Antibody variants against a tautomerase family protein

The target was a tautomerase family protein from an Acidobacteriota bacterium.

Target sequence: MPLVKLYLRKGKSPEYVRSVADAVHEALVAAANVPADDRFQIIQQLEDDRLIAHPTYGGVNRSRDLIMVEITLNSGRTVEIKKNLYAEIVSRMGRAADVRPDDVLISLVEVSKENWSFGGGRATYAG

Starting Fv, numbered sequentially along each chain: VH: QVQLVQSGAEVKKPGASVKVSCKAFGYTFTSHRIHWVRQAPGQGLEWVGNIRPANGITNYAQKFQGRVTMTRDTSISTAYMELSRLRSDDTAVYYCARGVAETGSLDIWGQGTMVTVSS VL: DIQMTQSPSSVSASVGDRVTIACRASESILKYLNWYQQRPGKAPQLLIYAASNLQSGVPSRFSGSGSGTDFTLTINSLQPEDFATYYCQQGYRMTLTFGGGTKLEIK

This is the structural model for those sequences.
């Protein structure tokens, strides 16, 4: 059950935003064993003063087309799976939406299963 | 039948420009990128760049940045590649090819356009 | 740019032989490796996409394998019409690159 947050700057078409969002979901399906209909995404298009990023941190040259991707998911996936997930996201965004590899910043937030409540105030996995 | 049909052979002098056309048939032109790949006589395949016809966004190989311009006219399903400041080592067959986004493959190729640059 | 290295640059073989052609990427390209056949005087044709999938109309004697950085094209029971040059190509980035090619000569 991954929760995806996508942050990008205003000015992109609905088709572009959909393509970027689809790329992340399809990468999770392909690389992280996520079921195809298991999709939760928050997409924010932000004014310039609401998305602040170092232009060259870590030796990566970022443009105004930067997309920040935060994915909250259950812990337990291997480093190899995570590397493949990052690679799939970047590859799919490039082919689907012409996103530069250096304009994709990914953060994984791993949580234990008891940290989810899907509704009703229940600890859904800890029951 | 899906096909790509290119313009005819060109002979140019060094310093000139050439514009090659690629007309698409049998599929929705805006649904796939068009790539350009060249092949010098006796040599391998070299990717020049691509264009997304729906919005005109281009990606060029670094070697050609500043000398190549790729455009399209969606009303006649045609892509174009223009290469400027020609030199003798630009002599090659220039192919257009249809890109497949899911795999990054080139599934349909034009017949090729020979461009000869000689003084 | 992702560099694609093909080996051998040429190979000579007899009808009925099994031939393998190697392709190595300078960094991982996952499964996004495509193979092309080019007969003399003709445009290239897609043989195999995404490492191992045969394009429609391609004979089953062709197969592909690999992932990450190391890939192979295998031709089982070589036929006279297989005389051609073979190219690998990475589709991982939107900026494509090709291997240097392998010329297959039939004895």
């Amino acid at each position: 059950m991954p929760l995806v947050k996508l942050y990008l700057r205003k000015g992109k078409s609905p088709e572009y935003v959909r393509s970027v969002a689809d790329a992340v979901h399809e990468a999770l399906v392909a690389a992280a064993n996520v079921p195809a209909d298991d999709r939760f995404q928050i997409i924010q298009q932000l004014e310039d003063d609401r998305l602040i990023a170092h232009p060259t941190y870590g030796g990566v040259n970022r443009s105004r087309d930067l997309i920040m991707v935060e994915i909250t998911l259950n812990s337990g996936r291997t480093v190899e799976i995570k590397k493949n997930l990052y690679a799939e996201i970047v590859s799919r965004m490039g082919r689907a939406a012409d996103v530069r590899p250096d304009d994709v910043l990914i953060s994984l937030v791993e949580v234990s299963k008891e940290n989810w409540s899907f509704g009703g105030g229940r600890a859904t996995y800890a029951g | 039948q899906v096909q790509l049909v290119q313009s005819g052979a060109e002979v140019k002098k060094p310093g000139a420009s050439v514009k090659v056309s690629c007309k698409a048939f049998g599929y929705t032109f805006t649904s796939h990128r068009i790539h350009w790949v060249r092949q010098a006589p006796g040599q391998g395949l070299e990717w020049v760049g691509n264009i997304r016809p729906a919005n005109g966004i281009t990606n060029y190989a670094q070697k050609f940045q500043g000398r190549v311009t790729m455009t399209r006219d969606t009303s006649i399903s045609t892509a174009y590649m223009e290469l400027s400041r020609l030199r003798s080592d630009d002599t090659a067959v220039y192919y257009c090819a249809r890109g497949v986004a899911e795999t990054g493959s080139l599934d349909i190729w034009g017949q090729g356009t020979m461009v000869t640059v000689s003084s | 740019d992702i560099q694609m290295t093909q080996s051998p640059s040429s190979v000579s073989a007899s009808v009925g032989d099994r031939v393998t052609i190697a392709c190595r990427a300078s960094e991982s390209i996952l499964k996004y490796l495509n193979w092309y056949q080019q007969r003399p005087g003709k445009a290239p044709q897609l043989l195999i996409y995404a490492a191992s999938n045969l394009q429609s109309g391609v004979p089953s004697r062709f197969s592909g394998s690999g992932s990450g950085t190391d890939f192979t094209l295998t031709i089982n029971s070589l036929q006279p019409e297989d005389f051609a040059t073979y190219y690998c190509q990475q589709g991982y980035r939107m900026t494509l690159t090709f291997g240097g090619g392998t010329k297959l000569e039939i004895k």

All structures and binding effects here were computed, and would need confirming by experiment.

The first mutant changed VH Asn59 to Gly, removing a CDR-H2 amide that hydrogen-bonded to target Asp98. In this binder, the edit was predicted to impair binding severely. No reliable pose emerged, perhaps because Asp98 had lost a partner or because glycine loosened the backbone.

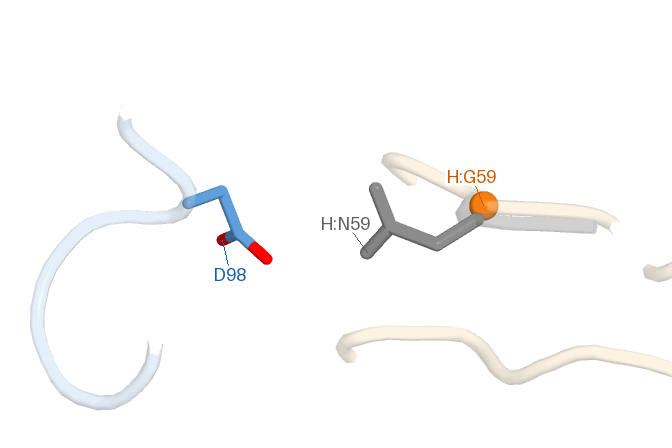
VH Asn59 (gray) to Gly (orange), overlaid on the parent's pose, with target Asp98 (blue). Here and below, any dashes link polar atoms that lie close in one sampled model; the discussion ignores those that don't recur across predictions.

The next edit was VH Arg33 to Phe, in CDR-H1. The arginine formed a salt bridge with target Asp98, hydrogen-bonded to the backbone of target Gly94 and Arg95, and lay against the latter. The modelled hold became far looser, with no dependable pose. A phenyl ring presumably could not replace those polar interactions.

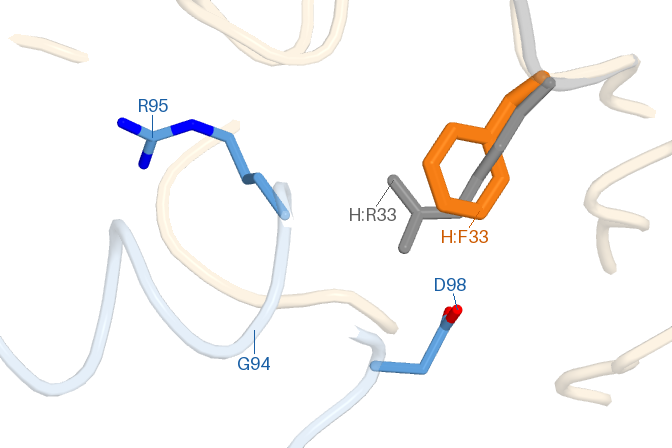
VH Arg33 to Phe on the parent's pose, with target Gly94, Arg95 and Asp98.

VH Asn59 to Ala again removed the amide facing target Asp98. Relative to the parent, predicted affinity fell sharply, and the pose was uncertain. Since alanine lacks glycine's flexibility, the missing amide became the likelier explanation for both mutants.

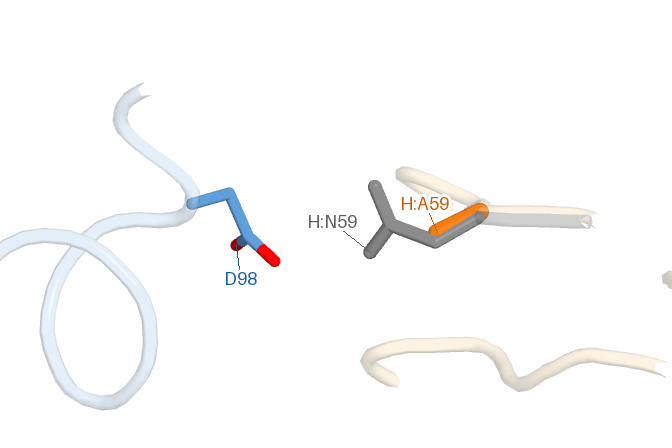
VH Asn59 to Ala on the parent's pose, with target Asp98.

VL Met94 to Lys replaced a CDR-L3 side chain resting on target Gly94 and Asp98. Computed binding was badly impaired, and the complex could not be placed reliably. Despite the nearby aspartate, this spot seemed to prefer uncharged bulk.

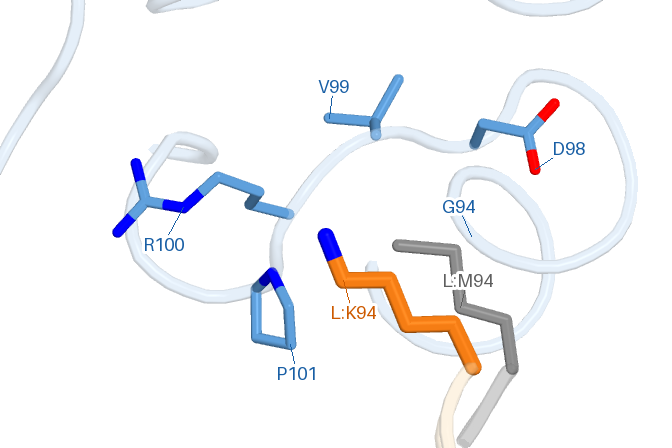
VL Met94 to Lys on the parent's pose, with target Gly94 and Asp98 through Pro101.

One mutant combined VH Arg52 to Lys with VL Gly91 to Asp. The CDR-H2 arginine paired with target Asp98 and hydrogen-bonded to the backbone of target Arg95 and Ala96, while the CDR-L3 glycine grazed target Arg95. Together, the edits greatly weakened predicted binding and left no trustworthy pose. Lysine may not have spanned the guanidinium's partners, or aspartate may have crowded the interface.

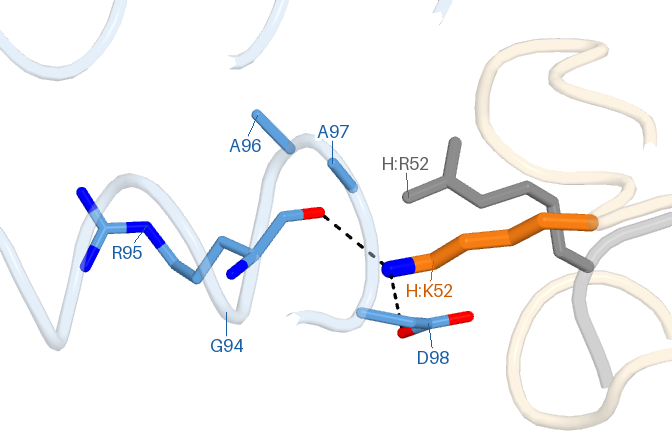
VH Arg52 to Lys, with target Gly94 through Asp98.

VL Leu30 to Asp altered a CDR-L1 residue lying against the target helix at Ala87 and Glu88. The expected grip was much looser, and the pose unresolved. The edit probably traded nonpolar packing for repulsion from that glutamate.

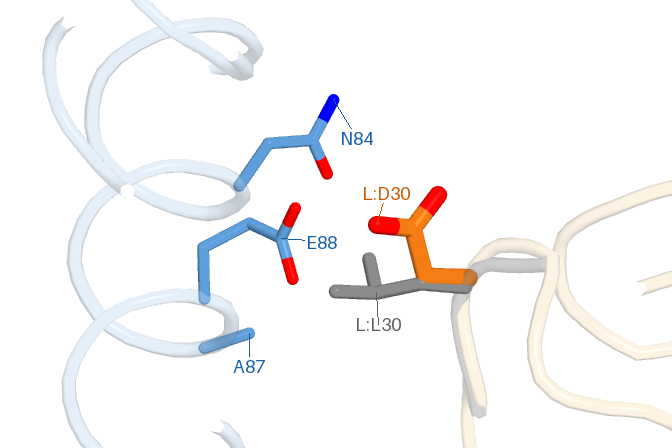
VL Leu30 to Asp on the parent's pose, with target Asn84, Ala87 and Glu88.

VH Ala101 to Ile enlarged a CDR-H3 residue whose backbone hydrogen-bonded to target Arg95. Predicted affinity rose, and this mutant became the parent. Isoleucine kept the bond and settled against target Arg95 and Ala96, probably burying surface beyond alanine's reach.

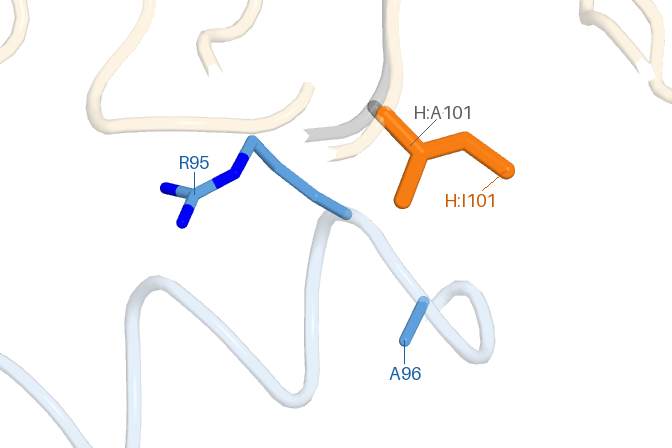
VH Ala101 to Ile, with target Arg95 and Ala96.

VL Leu30 to Arg put a positive charge where leucine touched target Ala87 and Glu88. Modelled binding was severely impaired, without a credible pose. With either charge disfavored, nonpolar packing looked more useful here than pairing with the glutamate.

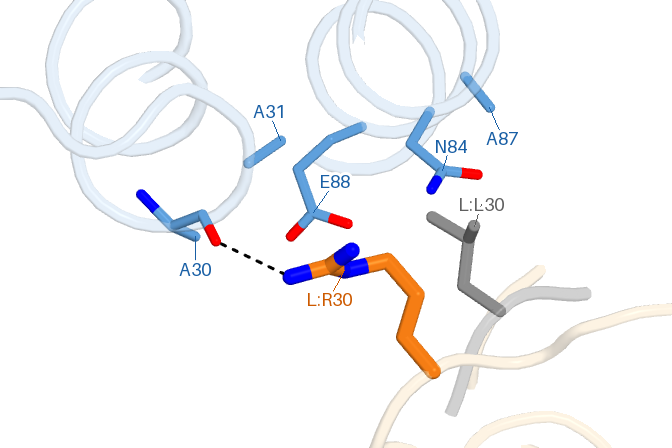
VL Leu30 to Arg, with target residues including Asn84, Ala87 and Glu88.

VH Ile57 to Lys came with VL Tyr92 to Phe. The CDR-H2 isoleucine leaned on target Asp98. The CDR-L3 tyrosine covered target Ala87 and Ser91, hydrogen-bonding to the former's backbone and, through its own backbone, to the latter. Introduced together, the edits improved predicted binding, and both were carried forward. Phenylalanine retained the packing and the bond to target Ser91, so the hydroxyl appeared dispensable. Lysine only brushed target Asp98, though its charge may have helped. Neither edit could be credited alone.

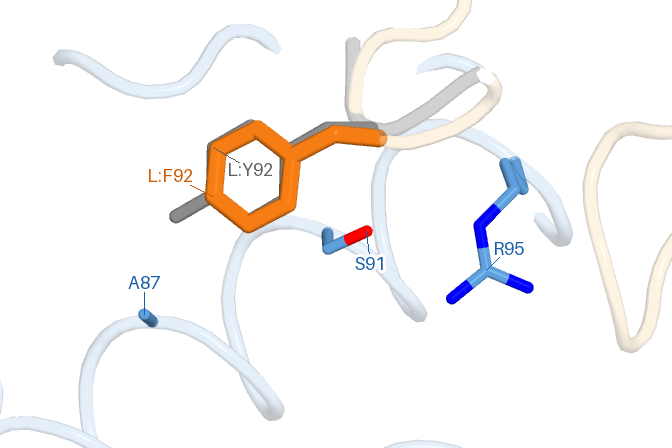
VL Tyr92 to Phe, with target Ala87, Ser91 and Arg95.

VL Met94 to Tyr placed a ring where methionine met target Gly94 and Asp98. The computed hold tightened, and the edit joined the parent. Tyrosine kept those contacts and extended to target Val99 and Arg100, suggesting that a broad side chain covered this loop better.

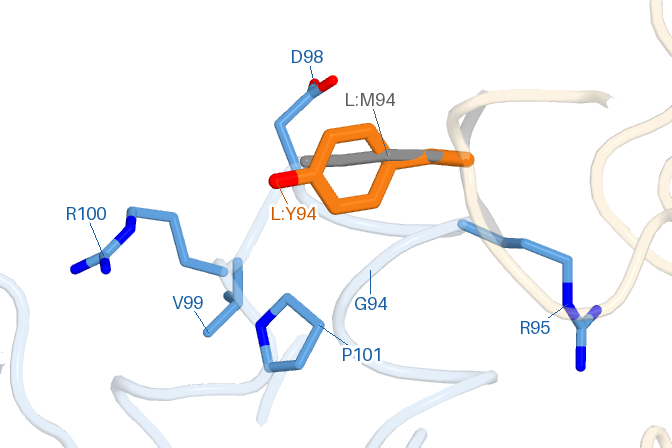
VL Met94 to Tyr, with target Gly94, Arg95 and Asp98 through Pro101.

VH Arg33 to Thr was paired with VL Phe92 to Val. The arginine held target Asp98 and the backbone of target Gly94 and Arg95, while the ring sat on target Ala87 and Ser91. Predicted affinity dropped far below the parent's. Threonine made no persistent contact, and valine met target Pro101 instead. VL Arg93 lost that proline, and VH Arg52 lost its bond to target Ala96. The interface had apparently shifted, through either edit or both.

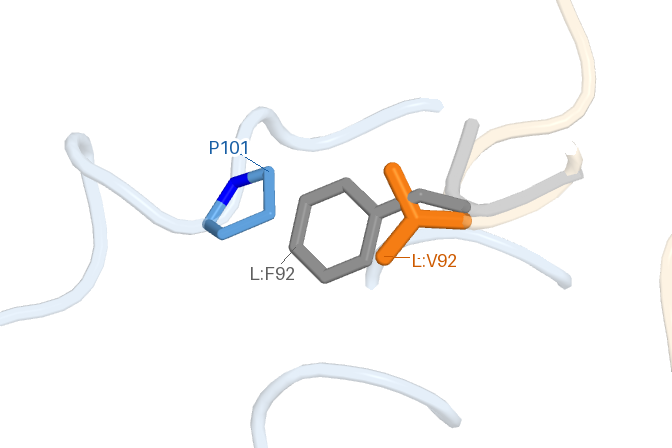
VL Phe92 to Val, with the parent overlaid on the mutant's pose beside target Pro101.

VL Leu30 to Tyr replaced a leucine that now touched target Asn84, Ala87 and Glu88. Binding was predicted to suffer greatly. Tyrosine lost the glutamate contact, and VL Tyr32 lost a hydrogen bond to target Arg92, although VH Arg33 gained packing against target Arg95. Leucine's shape therefore seemed to matter along with its nonpolar character.

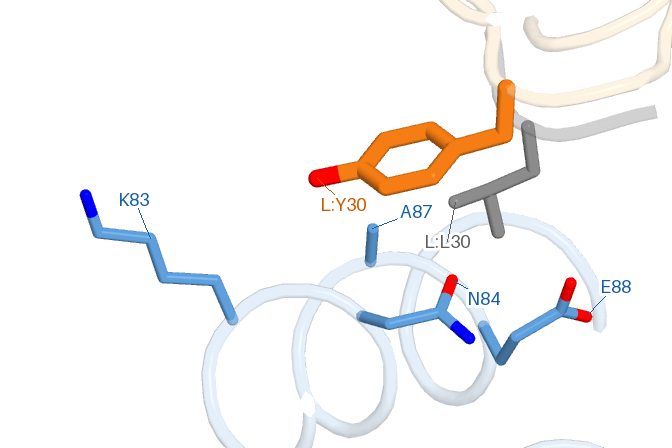
VL Leu30 to Tyr, with target Lys83, Asn84, Ala87 and Glu88.

VL Phe92 to Leu removed the ring over target Ala87 and Ser91. In this parent, the edit strongly impaired modelled binding. Leucine still touched the serine but missed the alanine, and its backbone hydrogen bond moved from target Ser91 to Arg95, against which VH Arg33 also packed. An aromatic ring probably seated CDR-L3 better along the helix.

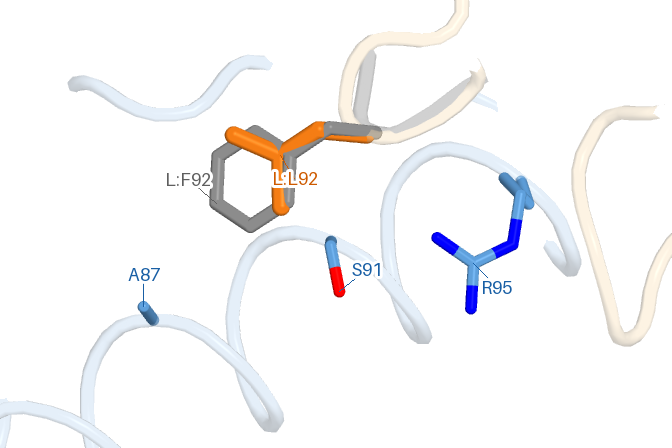
VL Phe92 to Leu, with target Ala87, Ser91 and Arg95.

VH Arg52 to Phe accompanied VL Tyr32 to Trp. The arginine engaged target Asp98 and the nearby backbone. The CDR-L1 tyrosine hydrogen-bonded to target Glu88, Arg92 and Arg95, and nestled against the first and last. The predicted hold was far looser, with no convincing pose. Either loss of polar contacts, or tryptophan's bulk, could have been responsible.

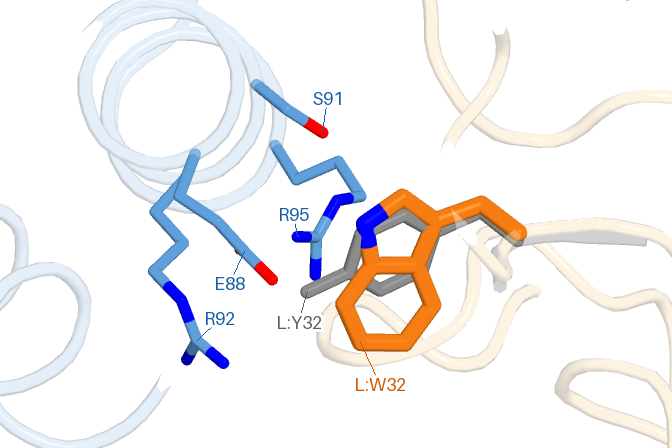
VL Tyr32 to Trp on the parent's pose, with target Glu88, Ser91, Arg92 and Arg95.

VL Tyr32 to Ile with VL Phe92 to Leu exchanged both rings lining the target helix from Ala87 to Arg95. Expected affinity was much lower than the parent's, and the binding geometry was unclear. Because the leucine edit had been very costly alone, isoleucine's share could not be judged.

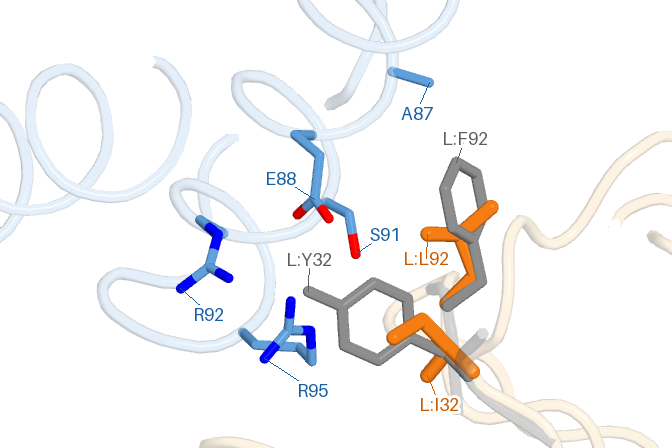
VL Tyr32 to Ile and VL Phe92 to Leu on the parent's pose, with target Ala87, Glu88, Ser91, Arg92 and Arg95.

VH Gly104 to Asp was combined with VL Arg93 to Lys. The CDR-H3 glycine skimmed target Arg95, and the CDR-L3 arginine rested on target Pro101. Computed binding was heavily impaired, and no pose was well supported. These modest contacts did not explain so large a loss, though there may have been no room for aspartate.

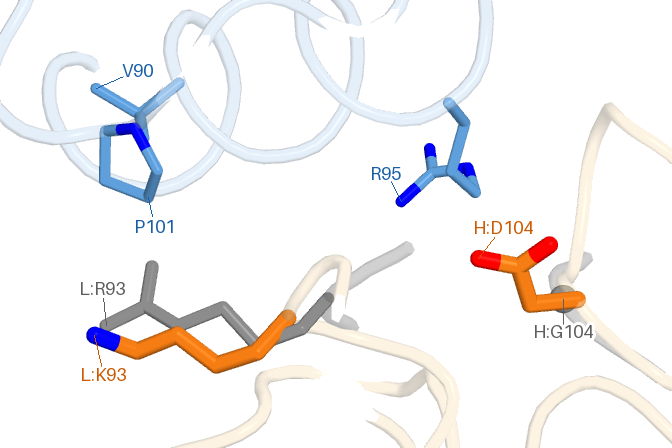
VH Gly104 to Asp and VL Arg93 to Lys, with target Val90, Arg95 and Pro101.

VL Tyr32 to Met replaced the phenol that hydrogen-bonded to target Glu88, Arg92 and Arg95. On its own, the edit reduced predicted binding. Methionine kept only the packing against target Arg95. VH Arg33 gained packing there too, while VH Ile101 lost touch with target Ala96. The missing hydrogen bonds probably contributed to the decline.

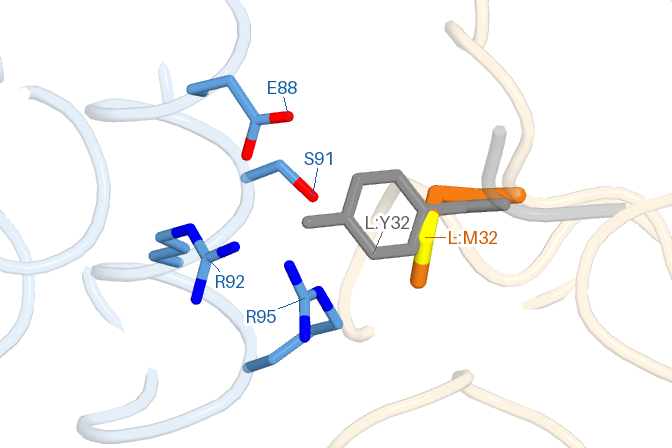
VL Tyr32 to Met, with target Glu88, Ser91, Arg92 and Arg95.

The best design of the series carried VH Ile57 to Lys, VH Ala101 to Ile, VL Tyr92 to Phe and VL Met94 to Tyr. It ranked far above the start in predicted binding, and its interface was modelled with confidence.

Final sequence: VH: QVQLVQSGAEVKKPGASVKVSCKAFGYTFTSHRIHWVRQAPGQGLEWVGNIRPANGKTNYAQKFQGRVTMTRDTSISTAYMELSRLRSDDTAVYYCARGVIETGSLDIWGQGTMVTVSS VL: DIQMTQSPSSVSASVGDRVTIACRASESILKYLNWYQQRPGKAPQLLIYAASNLQSGVPSRFSGSGSGTDFTLTINSLQPEDFATYYCQQGFRYTLTFGGGTKLEIK

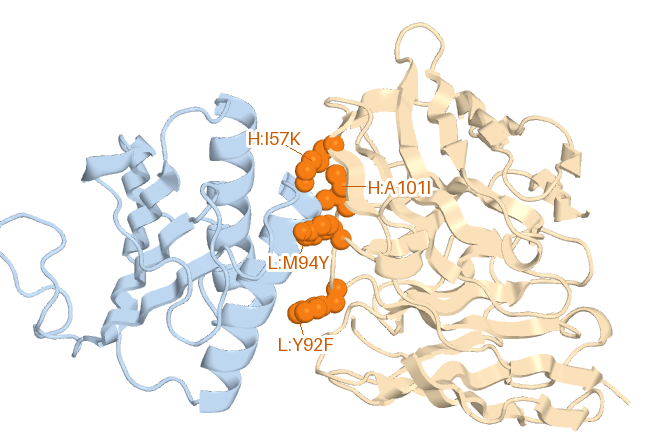
The whole final complex, with the target pale blue, the binder pale orange and side chains differing from the start as orange spheres.

Overall, the predictions favored a binder that surrounded target Asp98 with polar partners: arginines at VH 33 and VH 52, which also held the neighboring target backbone, and an amide at VH 59. Lysine at VH 57 was compatible, though never tested alone. Along the target helix, they favored leucine at VL 30, a hydrogen-bonding tyrosine at VL 32 and an aromatic ring at VL 92. Larger uncharged side chains were preferred at VH 101, where isoleucine covered the helix end, and at VL 94, where tyrosine covered the following loop. The predictions argued against charge at VL 30, tyrosine there, lysine at VL 94, aliphatic replacements for the rings at VL 32 and VL 92, and stripping away the polar groups around target Asp98.